How does this nanobody hold its target, and which of its side chains could do the job better? The target is a bacterial protein with a HicB-like antitoxin domain, from a family whose members typically neutralise a partner toxin. Here is the chain as modelled.

Target: MKTVDAVADEIRFTTEWGGLIRYVFIPDPFVSEDVGHRVTRDEAISYVRENLERYRSEARAQHGDDSREKIVILARPSGEGGRSRLED

The binder is a single-domain antibody of 114 residues, and this is where it begins.

Starting design: QVQLVESGGGLVQAEGSLRLSCLVSGDISSNYILGWYRQAPGKQREFVARIYSNGYTDYADSVRGRFTISKDNSKKTLYLQMGSLQPEDTAVYYCRLLSYSDYWGQGTQVTVSS

Predicted starting complex, target first:
Amino acid sequence: MKTVDAVADEIRFTTEWGGLIRYVFIPDPFVSEDVGHRVTRDEAISYVRENLERYRSEARAQHGDDSREKIVILARPSGEGGRSRLED
Amino acid sequence: QVQLVESGGGLVQAEGSLRLSCLVSGDISSNYILGWYRQAPGKQREFVARIYSNGYTDYADSVRGRFTISKDNSKKTLYLQMGSLQPEDTAVYYCRLLSYSDYWGQGTQVTVSS
């Protein structure tokens, strides 16, 4: 199994599904939401490590086994505010 | 090939404001992370702010409430609005794109005088 890392203040882990190694990124608000209060970076990393299979399963379910995307950003439907897209 | 070009740096007095821009060109993935990092002389590069392709944002505690990250998809531009600037914000600010690969801009100098 892959380990959880903080890279440049990013909460991420490396995993594999669908034949691809994938880098799963967890936006900080989701970890605070799951814990139930605001957490430090170190607390967030620890929580994700202790709950790794849950986050992996959530990310895999959202993106599917057929996706070719190696960079996976965990998403949740409660988004609001200044969301925008960068066009290709 | 991807290019990131920062602009908007300069000299500003304490408590002032500045807006940085980063023009993104080239082919990028549908899932990506854009961000700002900074490096003061003799220090390691540190995270400032990031925006995910799905719209979520994160900030370093040191800038939360003072800086705002945003993007304009039609202009392919990432912004950092910096307010209530202090001398400790003095640094070279770098634009970063994590897409097919990890890309960094050349940096733009921000100097905050007292």

Both chains are numbered sequentially from their first residue, so the binder's numbers do not follow an antibody scheme. Every structure here, and every gain, loss or absence of effect, is a computed estimate; none has been measured.

How does the starting design sit? Its three variable loops, CDR1, CDR2 and CDR3, lie over strands and loops of the target. In CDR1, S30 hydrogen-bonds to the target's E69 and I33 rests against its F25. In CDR2, Y52 covers the target's P27 and I73, while Y56 covers P27 and F30 and hydrogen-bonds to the backbone of R76. In CDR3, R96 forms a salt bridge with the target's E10, and L98 lies on F25. From the framework, Y37 hydrogen-bonds to E10 and D61 pairs with R38.

Start in CDR2, at the binder's R50. Its side chain hydrogen-bonds to the backbone of the target's D9 and lies along E10, with the like-charged R41 nearby. What happens if its charge is reversed, R50→D? The mutant is predicted to be deleterious, and the starting design remains the running best. The model no longer settles on a reliable placement, so there are no new contacts to read. A likely reason is repulsion, since an acid now faces the target's acidic D9 and E10.

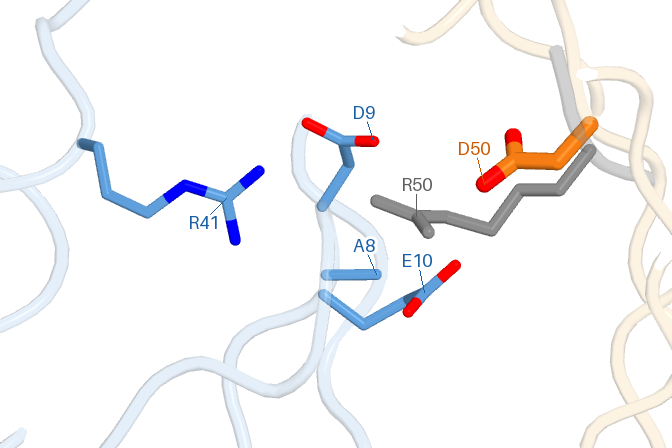
Close-up of R50→D near the target's D9, E10 and R41, with the old side chain gray, the new one orange and the target's residues blue. Here and below, any dashes link polar atoms that lie close in one sampled model; the text counts only contacts that most of the models share.

What if one positive charge is added and another removed, I28→K + R96→L? In the running best, I28 in CDR1 has no steady contact with the target, while R96 in CDR3 holds the salt bridge with E10. This mutant is also predicted to be deleterious, and neither change is kept. The model again finds no trustworthy placement. Losing the charge match with E10 may contribute, but the two changes were never separated.

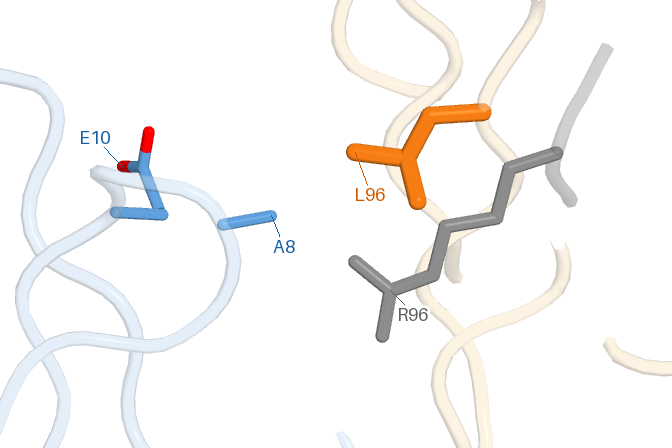
Close-up of R96→L beside the target's A8 and E10.

How much does the exact shape of a greasy side chain matter? Take Y32→L + L98→I. Y32, in CDR1, only grazes the target's I73, whereas L98, in CDR3, lies against F25. The pair is predicted to be deleterious, so the starting design stands. No dependable pose comes back, and the old contacts do not explain the result: isoleucine is as nonpolar as leucine, and Y32 had little to lose.

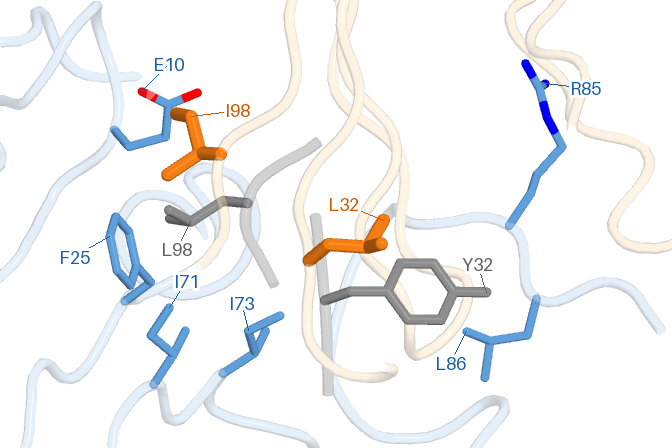
Close-up of Y32→L and L98→I, with the target's F25, I71 and I73 among the residues drawn.

Back to R50, with its hydrogen bond to the backbone of D9 and its packing on E10. Suppose the charge is removed rather than reversed, R50→P? The prediction is deleterious once more, and R50 stays. The placement is unreliable here too. Proline has no charge to offer the target's acids, which probably matters, although its rigidity could also disturb the loop.

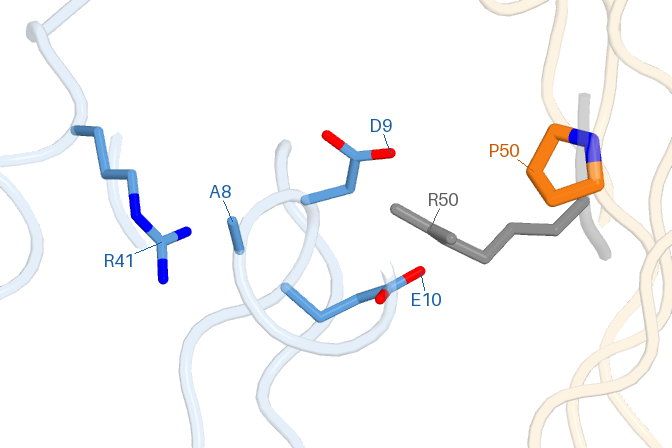
Close-up of R50→P near the target's D9, E10 and R41.

Can the two tyrosines of CDR2 be exchanged, Y52→W + Y56→D? Y52 covers the target's P27 and I73; Y56 covers P27 and F30 and hydrogen-bonds to the backbone of R76. This time the mutant is predicted to be neutral, and the running best does not change. The binder shifts on the target. W52 now touches P27, D28 and P29, and D56 touches P29. N31 gains I73 and A75, and Y100 gains E69, while I33 loses F25, D58 loses D28 and D61 loses its salt bridge with R38. Contacts gained and lost may roughly cancel.

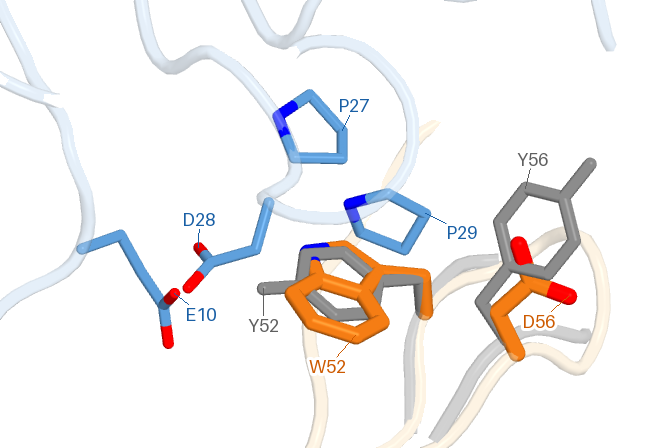
Close-up of Y52→W and Y56→D near the target's P27, D28 and P29, with the old binder laid onto the new pose.

What if the positive charge at position 50 is kept on a different side chain, and CDR3 is altered as well: R50→K + Y100→L? R50 has the contacts already described, and Y100 has no steady contact in the running best. The mutant is predicted to be beneficial, and both changes carry forward. K50 forms salt bridges with the target's E10 and D28, and L100 packs against Y23 and I71. The pose shifts, so that N31 reaches I71 and I73 and hydrogen-bonds to the backbone of I71; R96 gives up its salt bridge with E10, and D58 its contact with D28. Matched charge and new nonpolar contact both look helpful, but the credit cannot be divided.

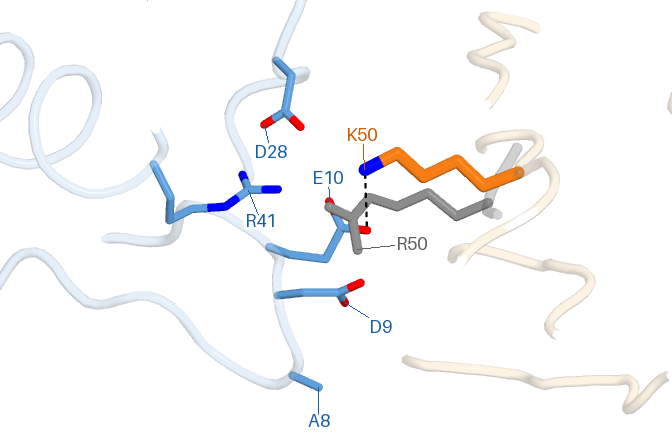
Close-up of R50→K among the target's D9, E10, D28 and R41.

Is there something to gain at the tip of CDR2, with G55→R? The glycine only brushes the target's S84 and L86. The mutant is predicted to be neutral, so G55 stays. The long new side chain finds no steady contact, which fits the lack of effect; the target's own arginines nearby, R83 and R85, offer it no opposite charge.

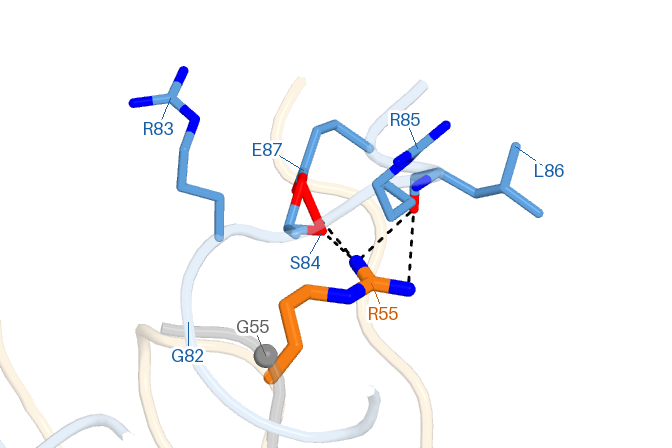
Close-up of G55→R near the target's R83, S84, R85 and L86.

Now two serines at once, S29→F + S99→D. S29, in CDR1, grazes the target's I71; S99, in CDR3, grazes F25 and I71. What does the pair do? It is predicted to be beneficial, and both changes join the running best. F29 now packs on I71, nonpolar against nonpolar, which is the likelier source of the gain. D99 touches the target as lightly as the serine did, yet its share remains untested.

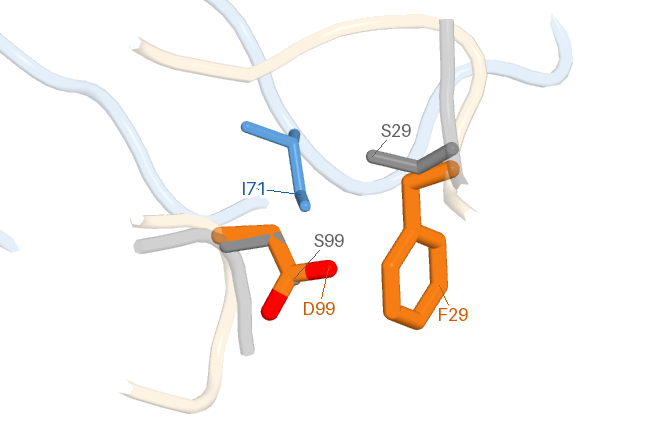
Close-up of S29→F and S99→D by the target's I71.

Does the edge of CDR2 need its aromatic ring at position 59? In Y59→Q, the residue being replaced barely reaches the target's R85. The mutant is predicted to be neutral, and Y59 is retained. Q59 grazes R85 just as lightly, and the backbone of T57 gains a hydrogen bond to R83. A residue with so little contact probably has little to lose.

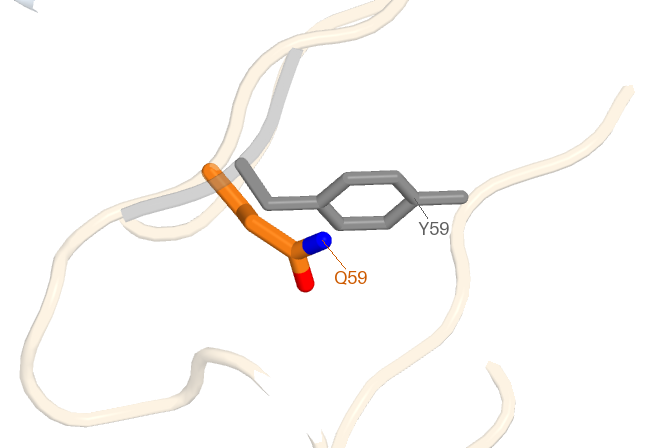
Close-up of Y59→Q, where no target residue is close enough to be drawn.

Next door sits D58, whose side chain hydrogen-bonds to the target's S84 in the running best. What if it becomes aromatic, D58→Y? This mutant is predicted to be beneficial, and Y58 is carried forward. It packs on P27, P29 and R83 and hydrogen-bonds to the backbone of G79. The likely reason is size: a broad ring covers the target's prolines in a way that a small acid cannot.

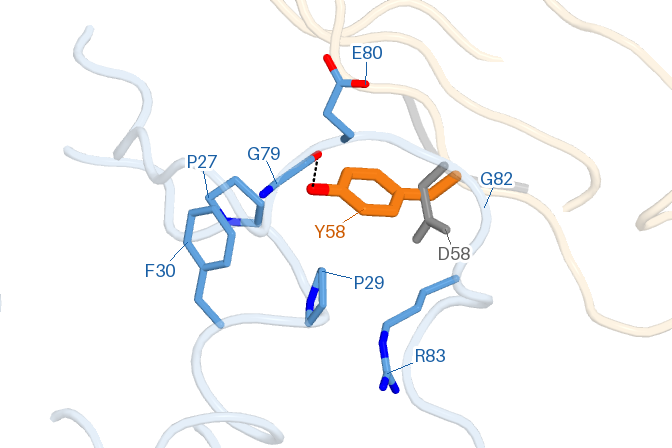
Close-up of D58→Y among the target's P27, P29, G79 and R83.

What follows from Y52→W + D99→Q? In the running best, Y52 hydrogen-bonds to the target's E10 and packs on P27 and I73, while D99 only grazes F25 and I71. The mutant is predicted to be strongly deleterious, and both old residues stay. With no reliable placement, the new contacts are unknown. Tryptophan cannot reproduce tyrosine's hydroxyl, which may be part of the trouble, but this pair alone does not say which change costs more.

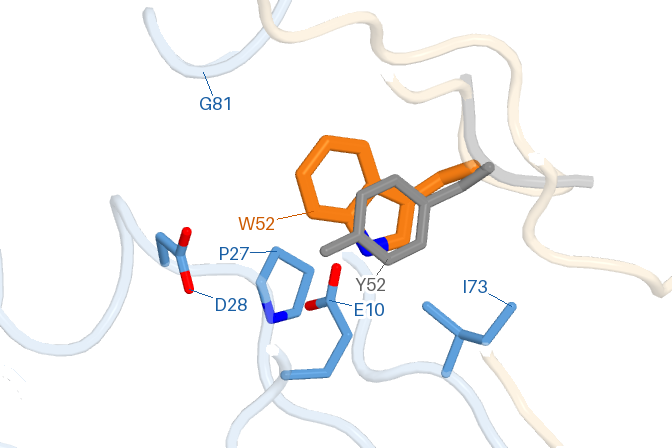
Close-up of Y52→W near the target's E10, P27, D28 and I73.

Consider Y58→S + L100→D. Y58 packs on P27, P29 and R83 and bonds to the backbone of G79; L100 packs on Y23 and I71. Can smaller, polar side chains serve in their place? The mutant is predicted to be strongly deleterious, and the running best stands. S58 has no steady contact at all, whereas D100 still touches Y23 and I71 and even gains a salt bridge with K70. The vanished contacts at position 58 are the more visible loss, though the changes were not tried apart.

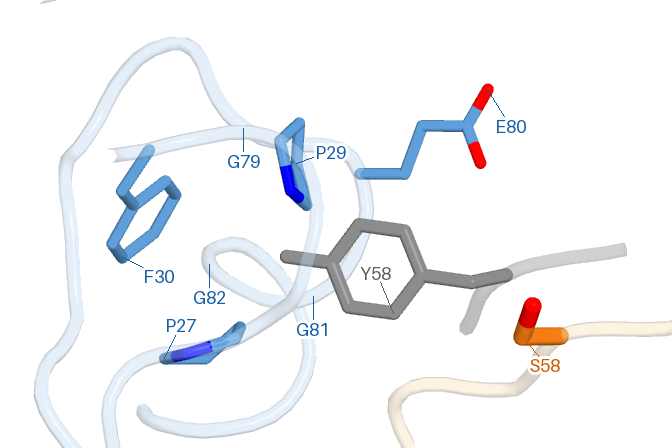
Close-up of Y58→S near the target's P27, P29 and G79.

What about more bulk in CDR3, with Y32→V + L100→W? Y32 just grazes the target's I73, and L100 packs on Y23 and I71. This is predicted to be strongly deleterious, and neither change is kept. V32 makes no steady contact, and W100 keeps Y23 but loses I71. Elsewhere F29 loses I71, N31 loses I73 and Y58 loses R83. Tryptophan may simply be too large here, but the pairing leaves that open.

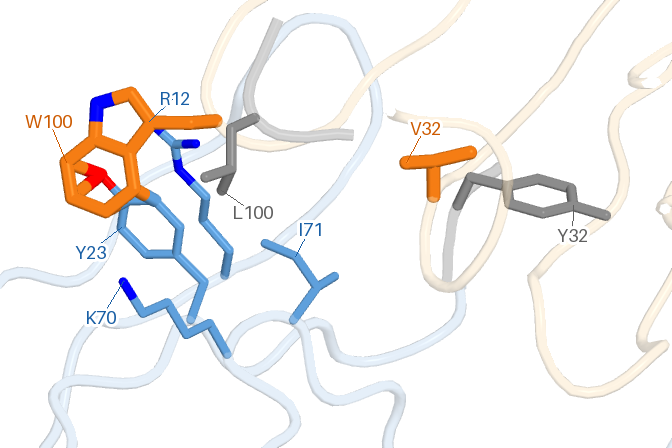
Close-up of Y32→V and L100→W near the target's Y23, K70 and I71.

What does Y52→W do on its own? The tyrosine still has its hydrogen bond to E10 and its packing on P27 and I73. The single change is predicted to be deleterious, so Y52 remains. W52 keeps P27 and I73 but not the hydrogen bond to E10; the pose shifts, and Y58 loses P27 and R83. The lost polar contact is a plausible cause. With D99→Q added, the predicted harm to this same running best was larger, which hints that D99 is worth keeping.

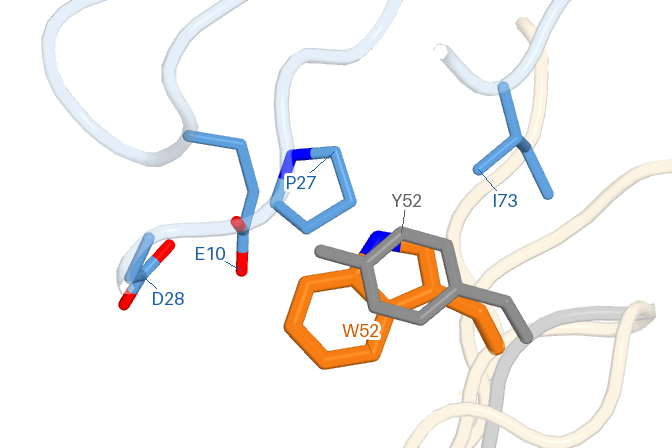
Close-up of Y52→W alone near the target's E10, P27 and I73.

Could a ring at position 31 make use of the nonpolar strand beneath it, N31→F? N31 packs on the target's I71 and I73 and hydrogen-bonds to the backbone of I71. The mutant is predicted to be strongly deleterious, and N31 stays. F31 finds no steady contact. N54 gains I73, but F29 loses I71, Y56 loses P27 and Y58 loses R83. Phenylalanine cannot make the side-chain hydrogen bond, and its bulk may not fit.

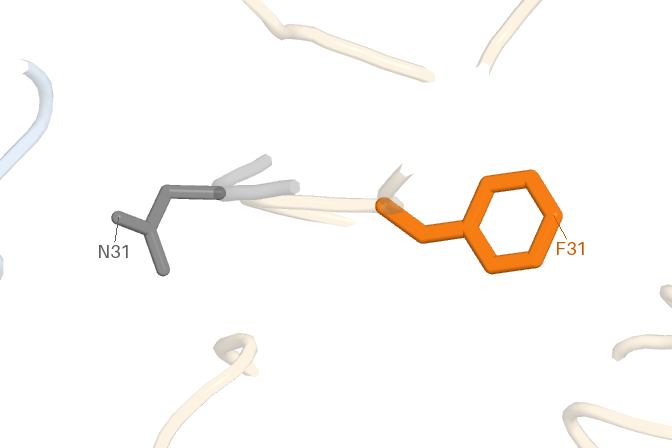
Close-up of N31→F, with the old binder laid onto the new pose and no target residue close enough to be drawn.

And Y56→H, exchanging one ring for a smaller, more polar one? Y56 packs on the target's P27, F30, A75 and G79 and hydrogen-bonds to the backbone of R76. The change is predicted to be deleterious, and the tyrosine is kept. H56 merely grazes A75 and R76, probably because it is too small to cover the same surface.

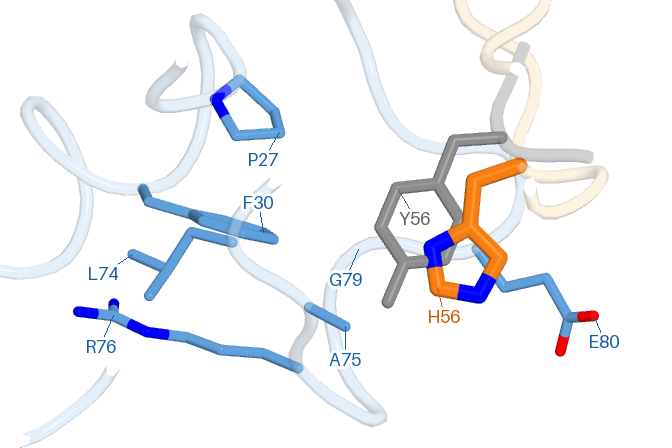
Close-up of Y56→H near the target's P27, F30, A75 and R76.

What if nonpolar bulk is trimmed in CDR1 and added in CDR3, F29→L + L98→Y? F29 packs on I71, and L98 packs on E10 and F25. The mutant is predicted to be strongly deleterious; both originals stay. L29 still packs on I71, and Y98 reaches V7, A8 and F25. The pose shifts, however: N54 and Y56 pick up R83, while N31 loses I73 and Y58 loses R83. The larger residue at 98 may push the binder out of place, but the pair leaves this unproven.

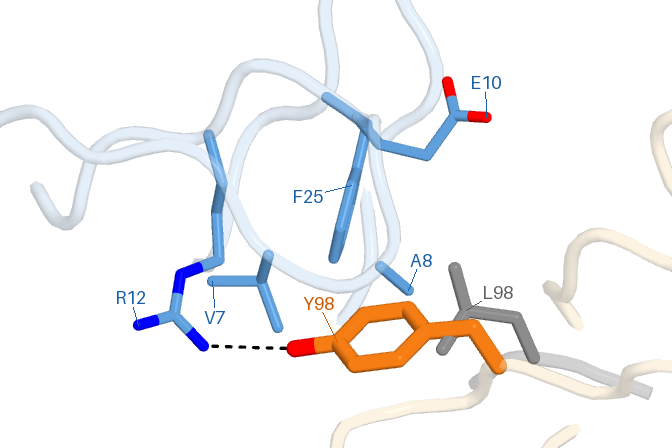
Close-up of L98→Y near the target's V7, A8, E10 and F25.

Finally, T57→K. T57 and the target's G82 share a hydrogen bond between their backbones. Does a long, charged side chain help or hurt here? The mutant is predicted to be beneficial, and K57 enters the running best. Yet K57 only grazes G82, the backbone bond is gone, and Y56 loses F30. The contacts do not explain the gain.

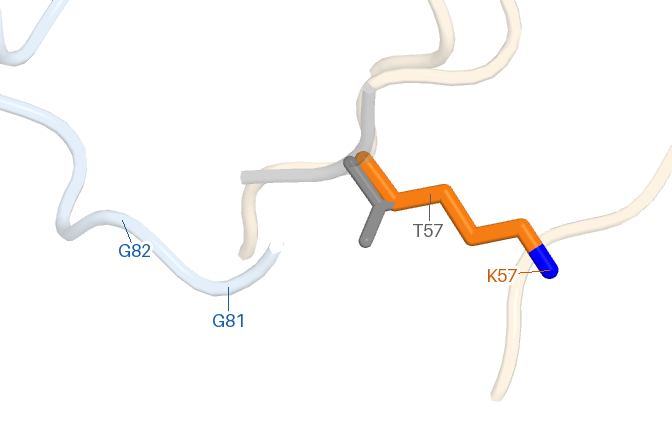
Close-up of T57→K beside the target's G81 and G82.

That mutant is the overall best. It differs from the start by S29→F, R50→K, T57→K, D58→Y, S99→D and Y100→L, and its predicted improvement over the start is large.

Final design: QVQLVESGGGLVQAEGSLRLSCLVSGDIFSNYILGWYRQAPGKQREFVAKIYSNGYKYYADSVRGRFTISKDNSKKTLYLQMGSLQPEDTAVYYCRLLDLSDYWGQGTQVTVSS

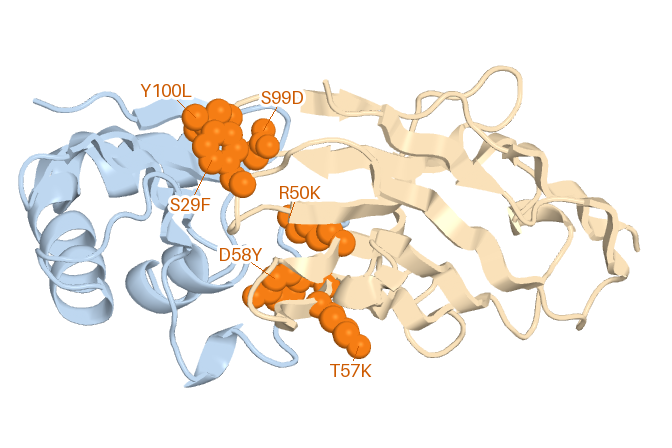
The whole final complex, target pale blue and binder pale orange, with the side chains that differ from the start as orange spheres.

So what does this target want from a binder? The predictions favor a positive charge at position 50, facing the target's acidic E10 and D28. Aspartate and proline there were each deleterious alone, while lysine's benefit arrived together with L100. They favor tyrosines across CDR2: Y58 over P27 and P29, the clearest single gain with a visible cause; Y56 over P27 and A75, where histidine does worse; and Y52, which joins packing to a hydrogen bond with E10. Tryptophan at 52 was harmful alone in the later design, though neutral beside Y56→D in the starting one.

In CDR1, keep N31, small and polar, bonded to the backbone of I71. F29 suits the nonpolar I71, with the caution that it came in with D99. In CDR3, medium-sized nonpolar residues seem right: L98 against V7 and F25, L100 against Y23 and I71. Their replacements all did badly, but always in pairs. R96, which ends up in a salt bridge with D9, is probably worth keeping on similar evidence.

What should be avoided? An acid at position 50, a bulky ring at 31, and the loss of the broad tyrosines in CDR2. Positions 55 and 59 tolerate the changes tried but repay them with nothing. K57 is favored for reasons the contacts do not show. Whether any of these designs binds at all remains a question for experiment.